Mutating an antibody Fv against an ACT domain

The binder covers a surface where a helix lies beside the edge of a beta sheet, on an ACT domain-containing protein from a Gemmatimonadota bacterium. Glutamates and arginines mingle there with methionines and leucines. Every structure and binding effect described here is a computational prediction, not a measurement.

The target sequence is: MSVPMAYALSLHVDQDLLALGRAIGELRRRNLKVSAITLGPGADAGQARLTVIVDADEGTVEMAMRKLLKVSGVRGAMRELQ

The starting Fv is: VH: QVQLQESGPGLVKPSETLSLTCTVSGGSKNFRYQSWGWIRQPPGKGLEWIGSIRVLRGTYYNPSLKSRVTISVDTSKNQFSLKMNSMTAADTAVYYCARINYVLLLGDEPTPEPVFRYWGQGTLVTVSS VL: QSALTQPPSVSGAPGQRVAISCTGSSANPLGDAFVHWYQQLPRTAPKLLIYGGSFRLSGVPDRFSGSQSGTSASLVITGLQPEDEADYFCQSSDLSTNSQVFGTGTKVTVL

Backbone model:
């Protein structure tokens, strides 16, 4: 039924180490298989883009996105099947 | 990386059926799990969404076109297709295929929203007698 | 069905600021979903610039910014450049039907 695939998750996070740490911590708590993490400038001042390549099925990725949005400082997420 | 290419006839007679195919190459090897869309643009005018397919979830159509549109997928050929019946001059447009990404944003009850991330180059379809 | 309303055209000199509005109609009011923005250079396909009202895609210059409030959204280009001359479209969803609606389009002219 569920097939693991590589997804790029692009997260929009407040530009501070606590917000970034909380986002990475949530990925860790989910035990997601992560192959890459990239940090870049965000859309607005005070924001960053955190891009994470995860190996999981679509349902697991959707749940992870919903949990990440509940983390203080996470504003939005886009997923792209690789 | 991912490349989409529309193909089909450039000229269709009134009342006949348009058939277009989008061939997908490069990028992801997971064609059957992606989401796909068709969008058209009459010359000099704006974009109109025709429909979208999420292979394991269903097909969604513009309500104004729904009665005469079918979108289908051939996973063995990495292709998806548009069929539009009863063509008229008003259907003359550039037709685009696109691949869809999903975004999830803060809100009371957030729902994933589609965006058209990758587009084909478009193909002009003229409806003329 | 109905398109989202955008001004037909806006213009500015290089280095200036232009703004493009995207508003719902009585048939398609904004406020249930976010607005996404596309740039269409002459004789090319549209490309996604901004999603979720304000989030720039990687590689999009920071002179492009978006915002969304209530029944309207806005795309702003500061430091206008000649290569910004293009058509710009907003897009949003009717979440109850999974329908996609594009704006009427705005031609940006660089003077």

Numbering runs sequentially along each chain and follows no antibody scheme. Binder residues are labelled heavy or light, and all others belong to the target. At the start, heavy CDR-H3 runs along target strand residues R75 to E80 and reaches helix residues M65, R66 and L69. CDR-H1 meets target M5 and L81, CDR-H2 meets E58, and the light chain lies over H12 and A43. Each design is compared with the baseline, the best design up to that point.

The first design makes heavy S35Y in CDR-H1, where the serine has no lasting contact with the target. With this mutation included, the binder is predicted to track the baseline closely. The tyrosine packs and hydrogen-bonds with target E58, but heavy Q34 loses its hydrogen bond to the L81 backbone and light Y51 its packing on H12. Gains and losses may cancel, and the serine stays.

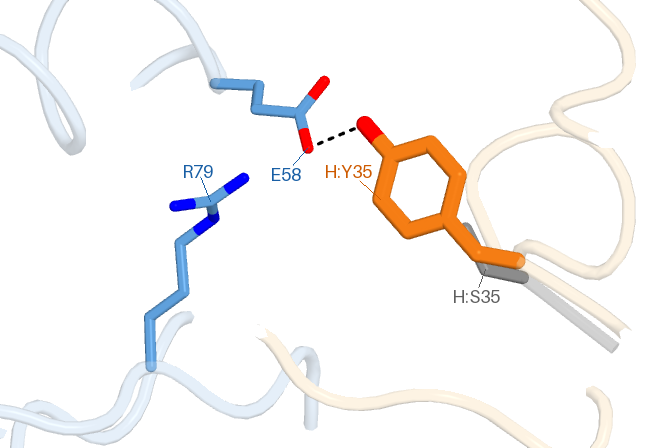
Heavy S35Y near target E58 and R79, with the old side chain gray, the new one orange and target residues blue. In every panel, a dashed line is a polar contact in that particular model; the discussion ignores those that don't recur across predictions.

Heavy L106A changes a CDR-H3 leucine that packs against target R75 and shares a backbone hydrogen bond with it. Swapping in alanine is expected to leave a weaker binder. It only grazes L69 and R75, probably because a methyl group is too small to cover the arginine's hydrocarbon stem. A new salt bridge from light R56 to target D44 does not rescue the design.

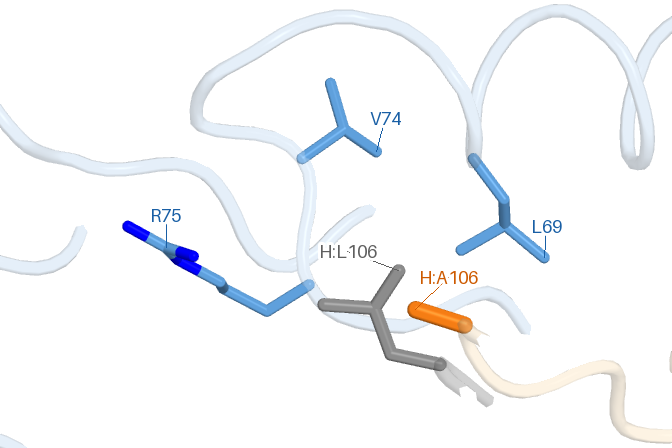
Heavy L106A beside target L69, V74 and R75.

Heavy K29V replaces a CDR-H1 lysine that just brushes target Q82. The modelled association is disfavored relative to the baseline. Valine makes equally little contact, while heavy R117 gains a salt bridge to target E80 and heavy Q34 loses its bond to L81. The branched side chain may shift the loop, but the local contacts do not explain the drop.

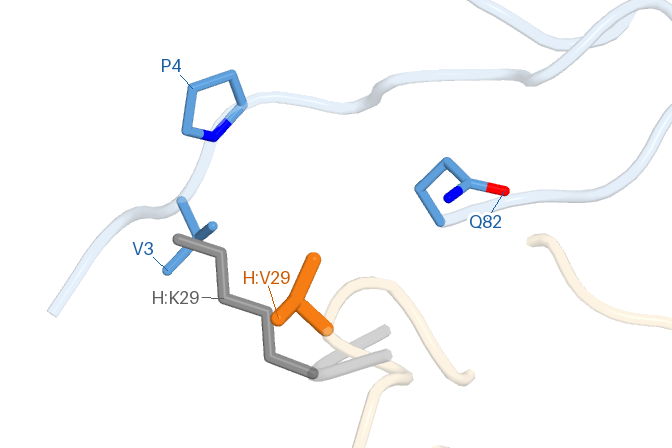
Heavy K29V near target V3, P4 and Q82.

Heavy K29H/N30F changes that lysine together with its neighbor, which packs on target M5 and L81. Given this pair, the variant is expected to fall short of the baseline. The histidine finds no stable partner, the phenylalanine covers the same residues as the asparagine, and the heavy Q34 bond is lost again. The loop may be disturbed, though neither mutation can be blamed alone.

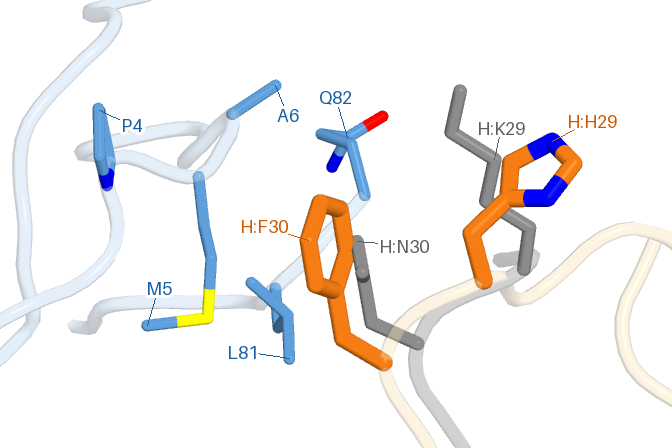
Heavy K29H/N30F with target M5, L81 and Q82.

Heavy V103L lengthens a CDR-H3 side chain that rests on target M78. With leucine here, the binder is predicted to underperform the baseline by a wide margin. M78 is still contacted, but heavy R54 loses its salt bridge to target E58, while heavy R57 pairs with E62 and light Y51 bonds to R49. Such distant changes suggest that the extra bulk shifts how the whole Fv sits.

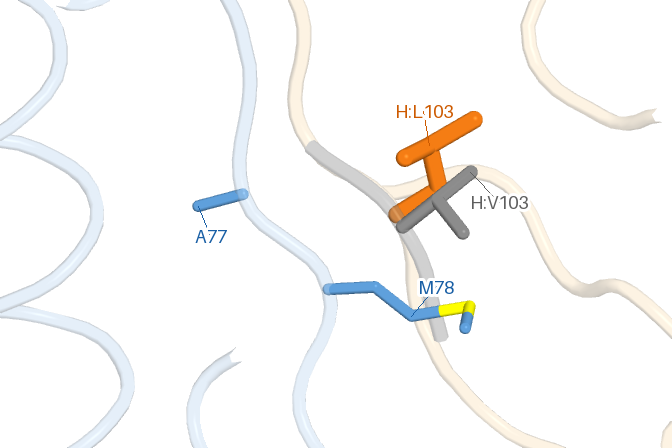
Heavy V103L next to target A77 and M78.

Heavy P112L alters a CDR-H3 proline that barely reaches E62 and R66 on the target helix. Swapping in leucine is predicted to give a stronger binder. It packs on target E62 and M65, plausibly covering helix surface that proline is too short to reach, although light Y51 stops packing on H12. This design becomes the baseline.

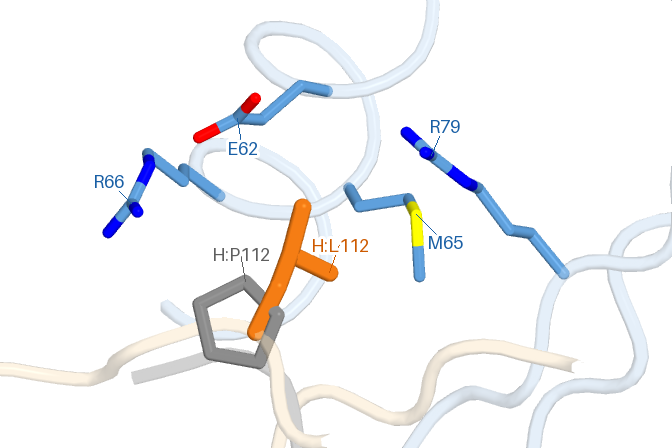
Heavy P112L facing target E62, M65 and R66.

Heavy L106P returns to the leucine that, in this baseline, shares a backbone hydrogen bond with target R75. The computed association is favored over the baseline. That bond disappears, consistent with proline having no backbone NH, and the ring packs on R75 instead. Proline may also hold the loop in a shape suited to binding. It is carried forward alongside heavy L112.

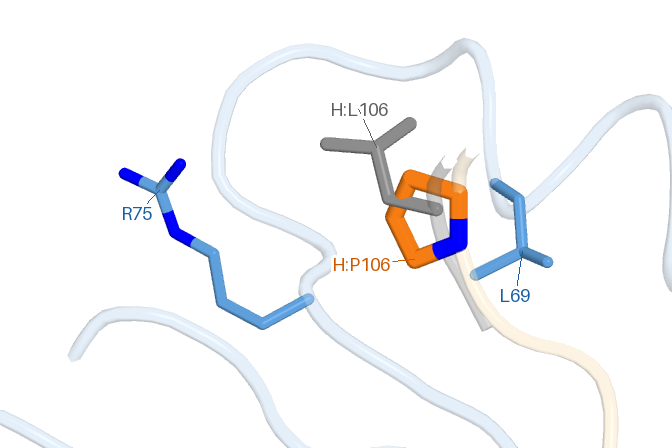
Heavy L106P beside target L69 and R75.

Heavy P106A then changes the proline that packs on target R75. Given alanine, the variant is expected to fall short of the baseline. Once more it scarcely touches L69 and R75, although light F55 picks up packing on G76. Alanine has now lost to both leucine and proline, which suggests that this position needs enough hydrocarbon to meet R75.

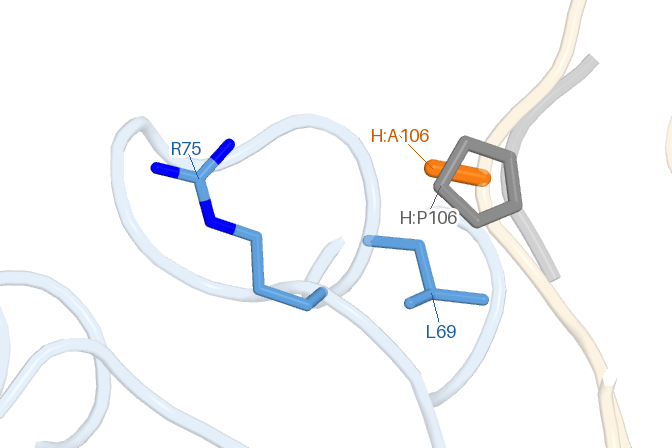
Heavy P106A beside target L69 and R75.

Light Y51R/R56V changes a framework tyrosine that hydrogen-bonds to target H12 and packs on M78, and a CDR-L2 arginine that holds A43 by packing and a hydrogen bond and pairs with D44. With both mutations, the binder is predicted to underperform the baseline badly. No reliable bound arrangement emerges, so new contacts cannot be read. Losing an aromatic ring and a salt bridge together could unseat the light chain.

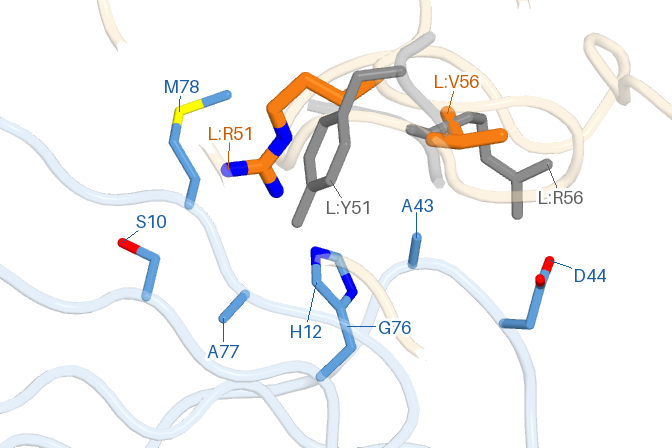
Light Y51R/R56V laid onto the earlier design's pose, with target H12, A43, D44 and M78.

Heavy Y102K/L104F changes the part of CDR-H3 that pairs with the target strand. The tyrosine packs on R79 and bonds to its backbone, while the leucine bonds to the A77 backbone and packs on M65, R66 and L69. Swapping in the pair is predicted to leave a far weaker binder. The backbone bonds survive and phenylalanine packs on E62, M65, L69 and R79, but lysine loses the tyrosine's packing, and heavy N101 and Q34 lose hydrogen bonds. A positive charge near R79 or crowding by the ring could be responsible.

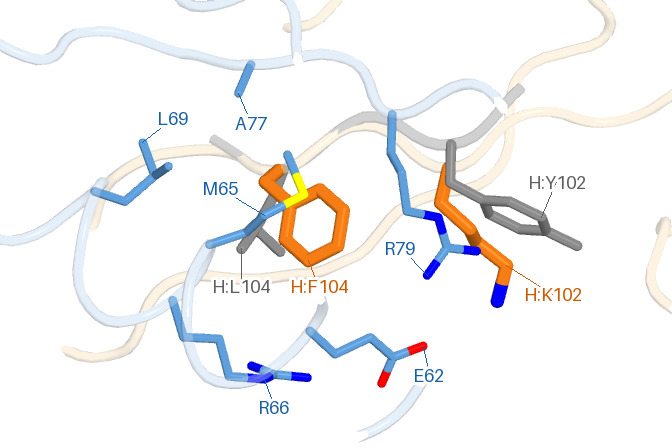
Heavy Y102K/L104F with target E62, M65, L69, A77 and R79.

Heavy L105I changes a CDR-H3 leucine in glancing contact with target L69, R75 and G76. The predicted association is on par with the baseline. Isoleucine is similarly peripheral, and added packing by heavy P106 on L69 and light F55 on G76 brings no clear advantage. The leucine stays.

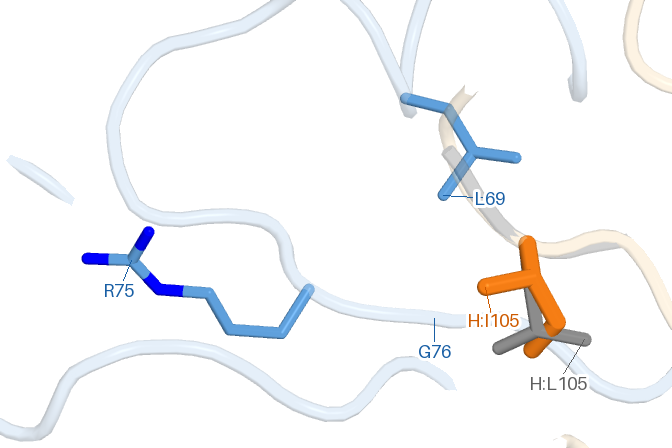
Heavy L105I near target L69, R75 and G76.

Heavy L104H/L112Y replaces two helix-facing leucines, the first on target M65, R66 and L69, the second on E62 and M65. Given this pair, the variant is expected to surpass the baseline. Histidine keeps the A77 backbone bond, packs on M65, L69 and R79, and hydrogen-bonds to R79. Tyrosine packs and hydrogen-bonds with E62, which also gains a salt bridge from heavy R54, though heavy V103 leaves M78. Polar rings plausibly suit this border between greasy and charged surface, but their separate shares are unknown. Both enter the new baseline.

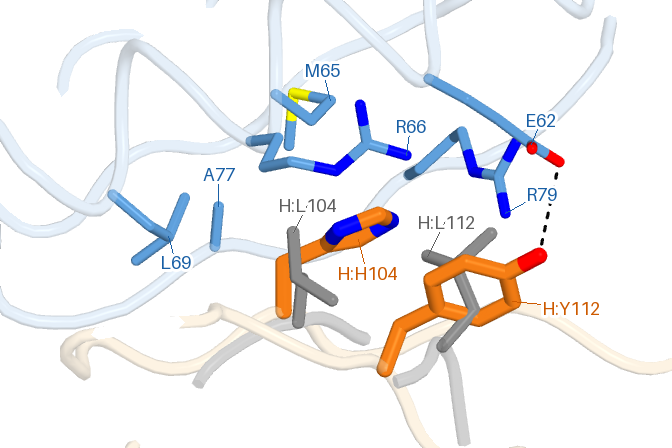
Heavy L104H/L112Y with target E62, M65, L69 and R79.

Heavy L105I is now made on this baseline, where the leucine still only skims target L69, R75 and G76. With isoleucine included, the binder is predicted to underperform the baseline by a wide margin. Its own contacts hardly change, but heavy P110 comes off target R66, L69 and K70. Perhaps the revised loop cannot accommodate branching close to the backbone. A mutation that looks neutral in one background can be costly in another.

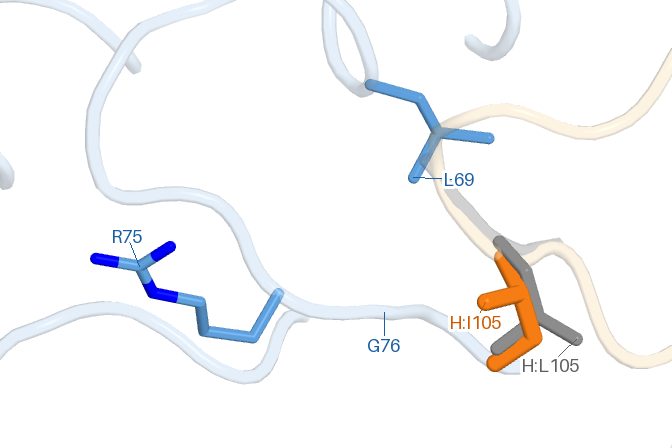
Heavy L105I in the revised loop, near target L69, R75 and G76.

Heavy Y118L changes a tyrosine at the end of CDR-H3 that packs and hydrogen-bonds with target E80. Swapping in leucine is expected to leave a weaker binder. It makes no lasting contact, and heavy N101 also loses its hydrogen bond to E80, while CDR-H1 loosens at M5 and L81. New packing on target M78 and A77 apparently cannot make up for this.

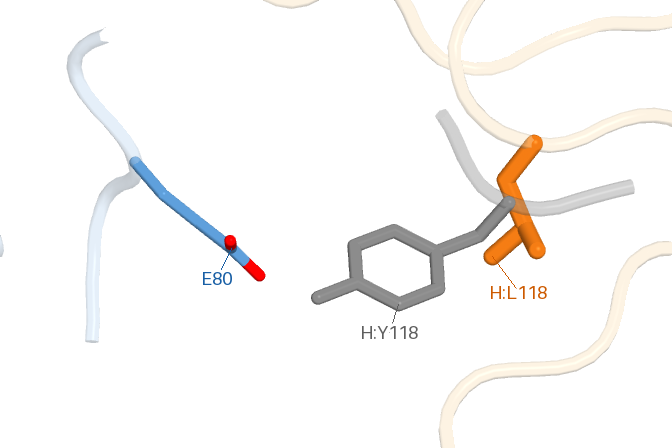
Heavy Y118L beside target E80.

Heavy Y118M puts a flexible side chain in place of the same E80-bonded tyrosine. The modelled association is disfavored relative to the baseline. Methionine also fails to engage the target, and heavy N101 again loses its bond to E80. Both results suggest that the tyrosine's reach and hydroxyl help organize the contacts around this glutamate.

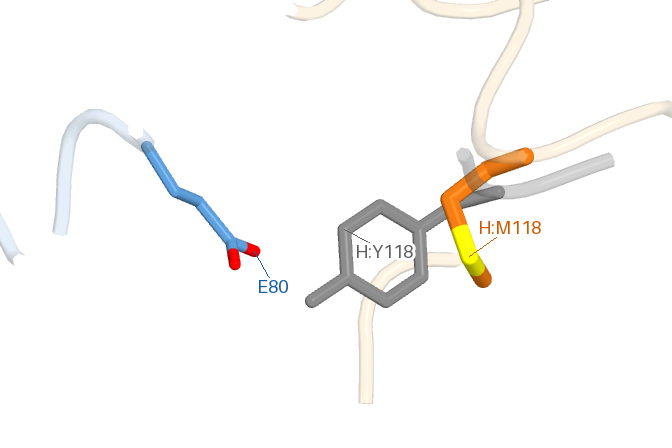
Heavy Y118M beside target E80.

Heavy Y33K with light Y51L replaces a tyrosine on each chain. The heavy one packs on target V3 and M5, and the light one hydrogen-bonds to H12 and packs on H12 and M78. Given both mutations, the variant is expected to fall far short of the baseline. The complex cannot be placed with confidence. Losing rings at two separate patches is a plausible cause, but their effects cannot be separated.

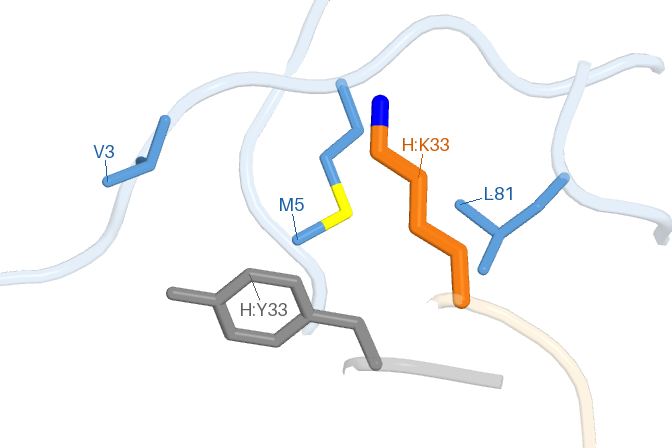
Heavy Y33K near target V3, M5 and L81.

Heavy D108N removes the charge from a CDR-H3 aspartate that barely meets target K70. With this mutation, the binder is predicted to track the baseline closely. Asparagine is just as loosely engaged, so the charge probably contributes little. The baseline is unchanged.

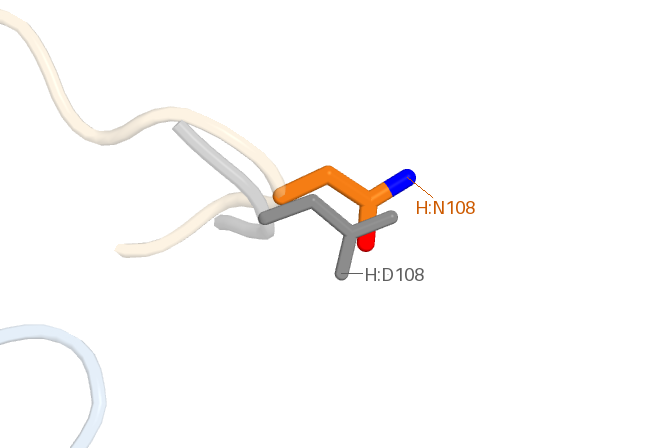
Heavy D108N, with no target residue close enough to be drawn.

Heavy Y33L with light F55Y changes the tyrosine on target V3 and M5 and a CDR-L2 phenylalanine on H12, R75 and G76. Swapping in the pair is predicted to leave a much weaker binder. Light Y55 keeps its packing and adds a hydrogen bond to the R75 backbone, but heavy L33 reaches only M5, and heavy N30 slips off M5. Thinner CDR-H1 packing is a plausible cause, though a cost from the new hydroxyl cannot be excluded.

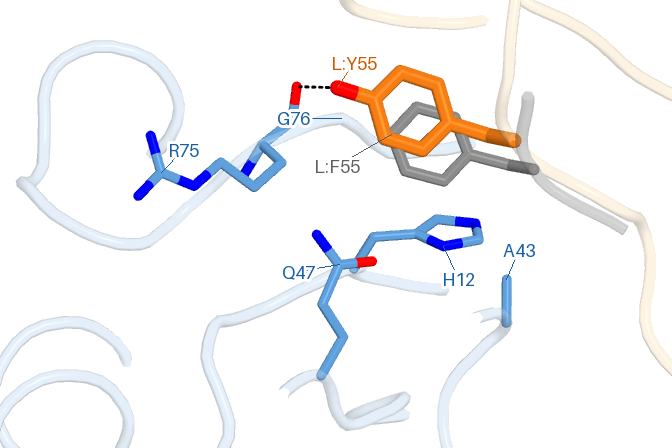
Light F55Y with target H12, R75 and G76.

The best design overall carries heavy L104H/L106P/P112Y, all in CDR-H3. It is predicted to bind far better than the starting Fv, with a confidently modelled interface.

Its sequence is: VH: QVQLQESGPGLVKPSETLSLTCTVSGGSKNFRYQSWGWIRQPPGKGLEWIGSIRVLRGTYYNPSLKSRVTISVDTSKNQFSLKMNSMTAADTAVYYCARINYVHLPGDEPTYEPVFRYWGQGTLVTVSS VL: QSALTQPPSVSGAPGQRVAISCTGSSANPLGDAFVHWYQQLPRTAPKLLIYGGSFRLSGVPDRFSGSQSGTSASLVITGLQPEDEADYFCQSSDLSTNSQVFGTGTKVTVL

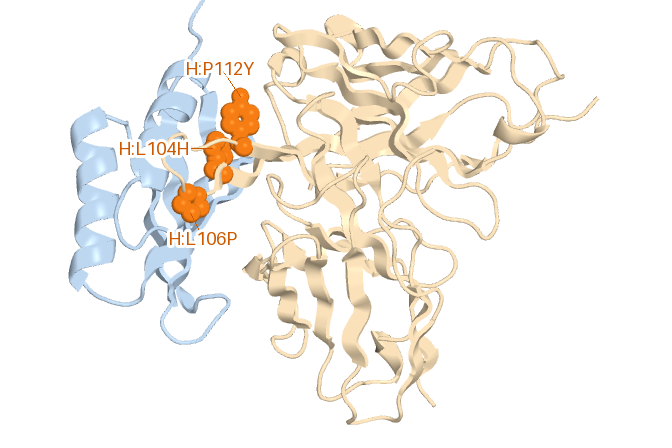
The whole final complex, with the target pale blue, the binder pale orange and side chains that differ from the start as orange spheres.

The predictions favor a binder that pairs its backbone with the target strand at A77 and R79, through heavy H104 and Y102. Beside that strand, they favor proline at heavy 106 against R75, and histidine at heavy 104 together with tyrosine at heavy 112, combining packing with hydrogen bonds to R79 and E62. Target E80 is best served by tyrosine at heavy 118, alongside heavy R99 and N101. Heavy R54 and R57 complement the acidic E58 and E62, while heavy P110 rests on the helix.

At the flanks, the predictions favor keeping heavy Y33 over target V3 and M5, and light Y51, F55 and R56 around H12, M78, R75 and A43, although these were changed only in pairs. They disfavor alanine at heavy 106, leucine at heavy 103, leucine or methionine at heavy 118, valine at heavy 29, and isoleucine at heavy 105 in the final loop. A new contact is most promising when the rest of the interface stays in place.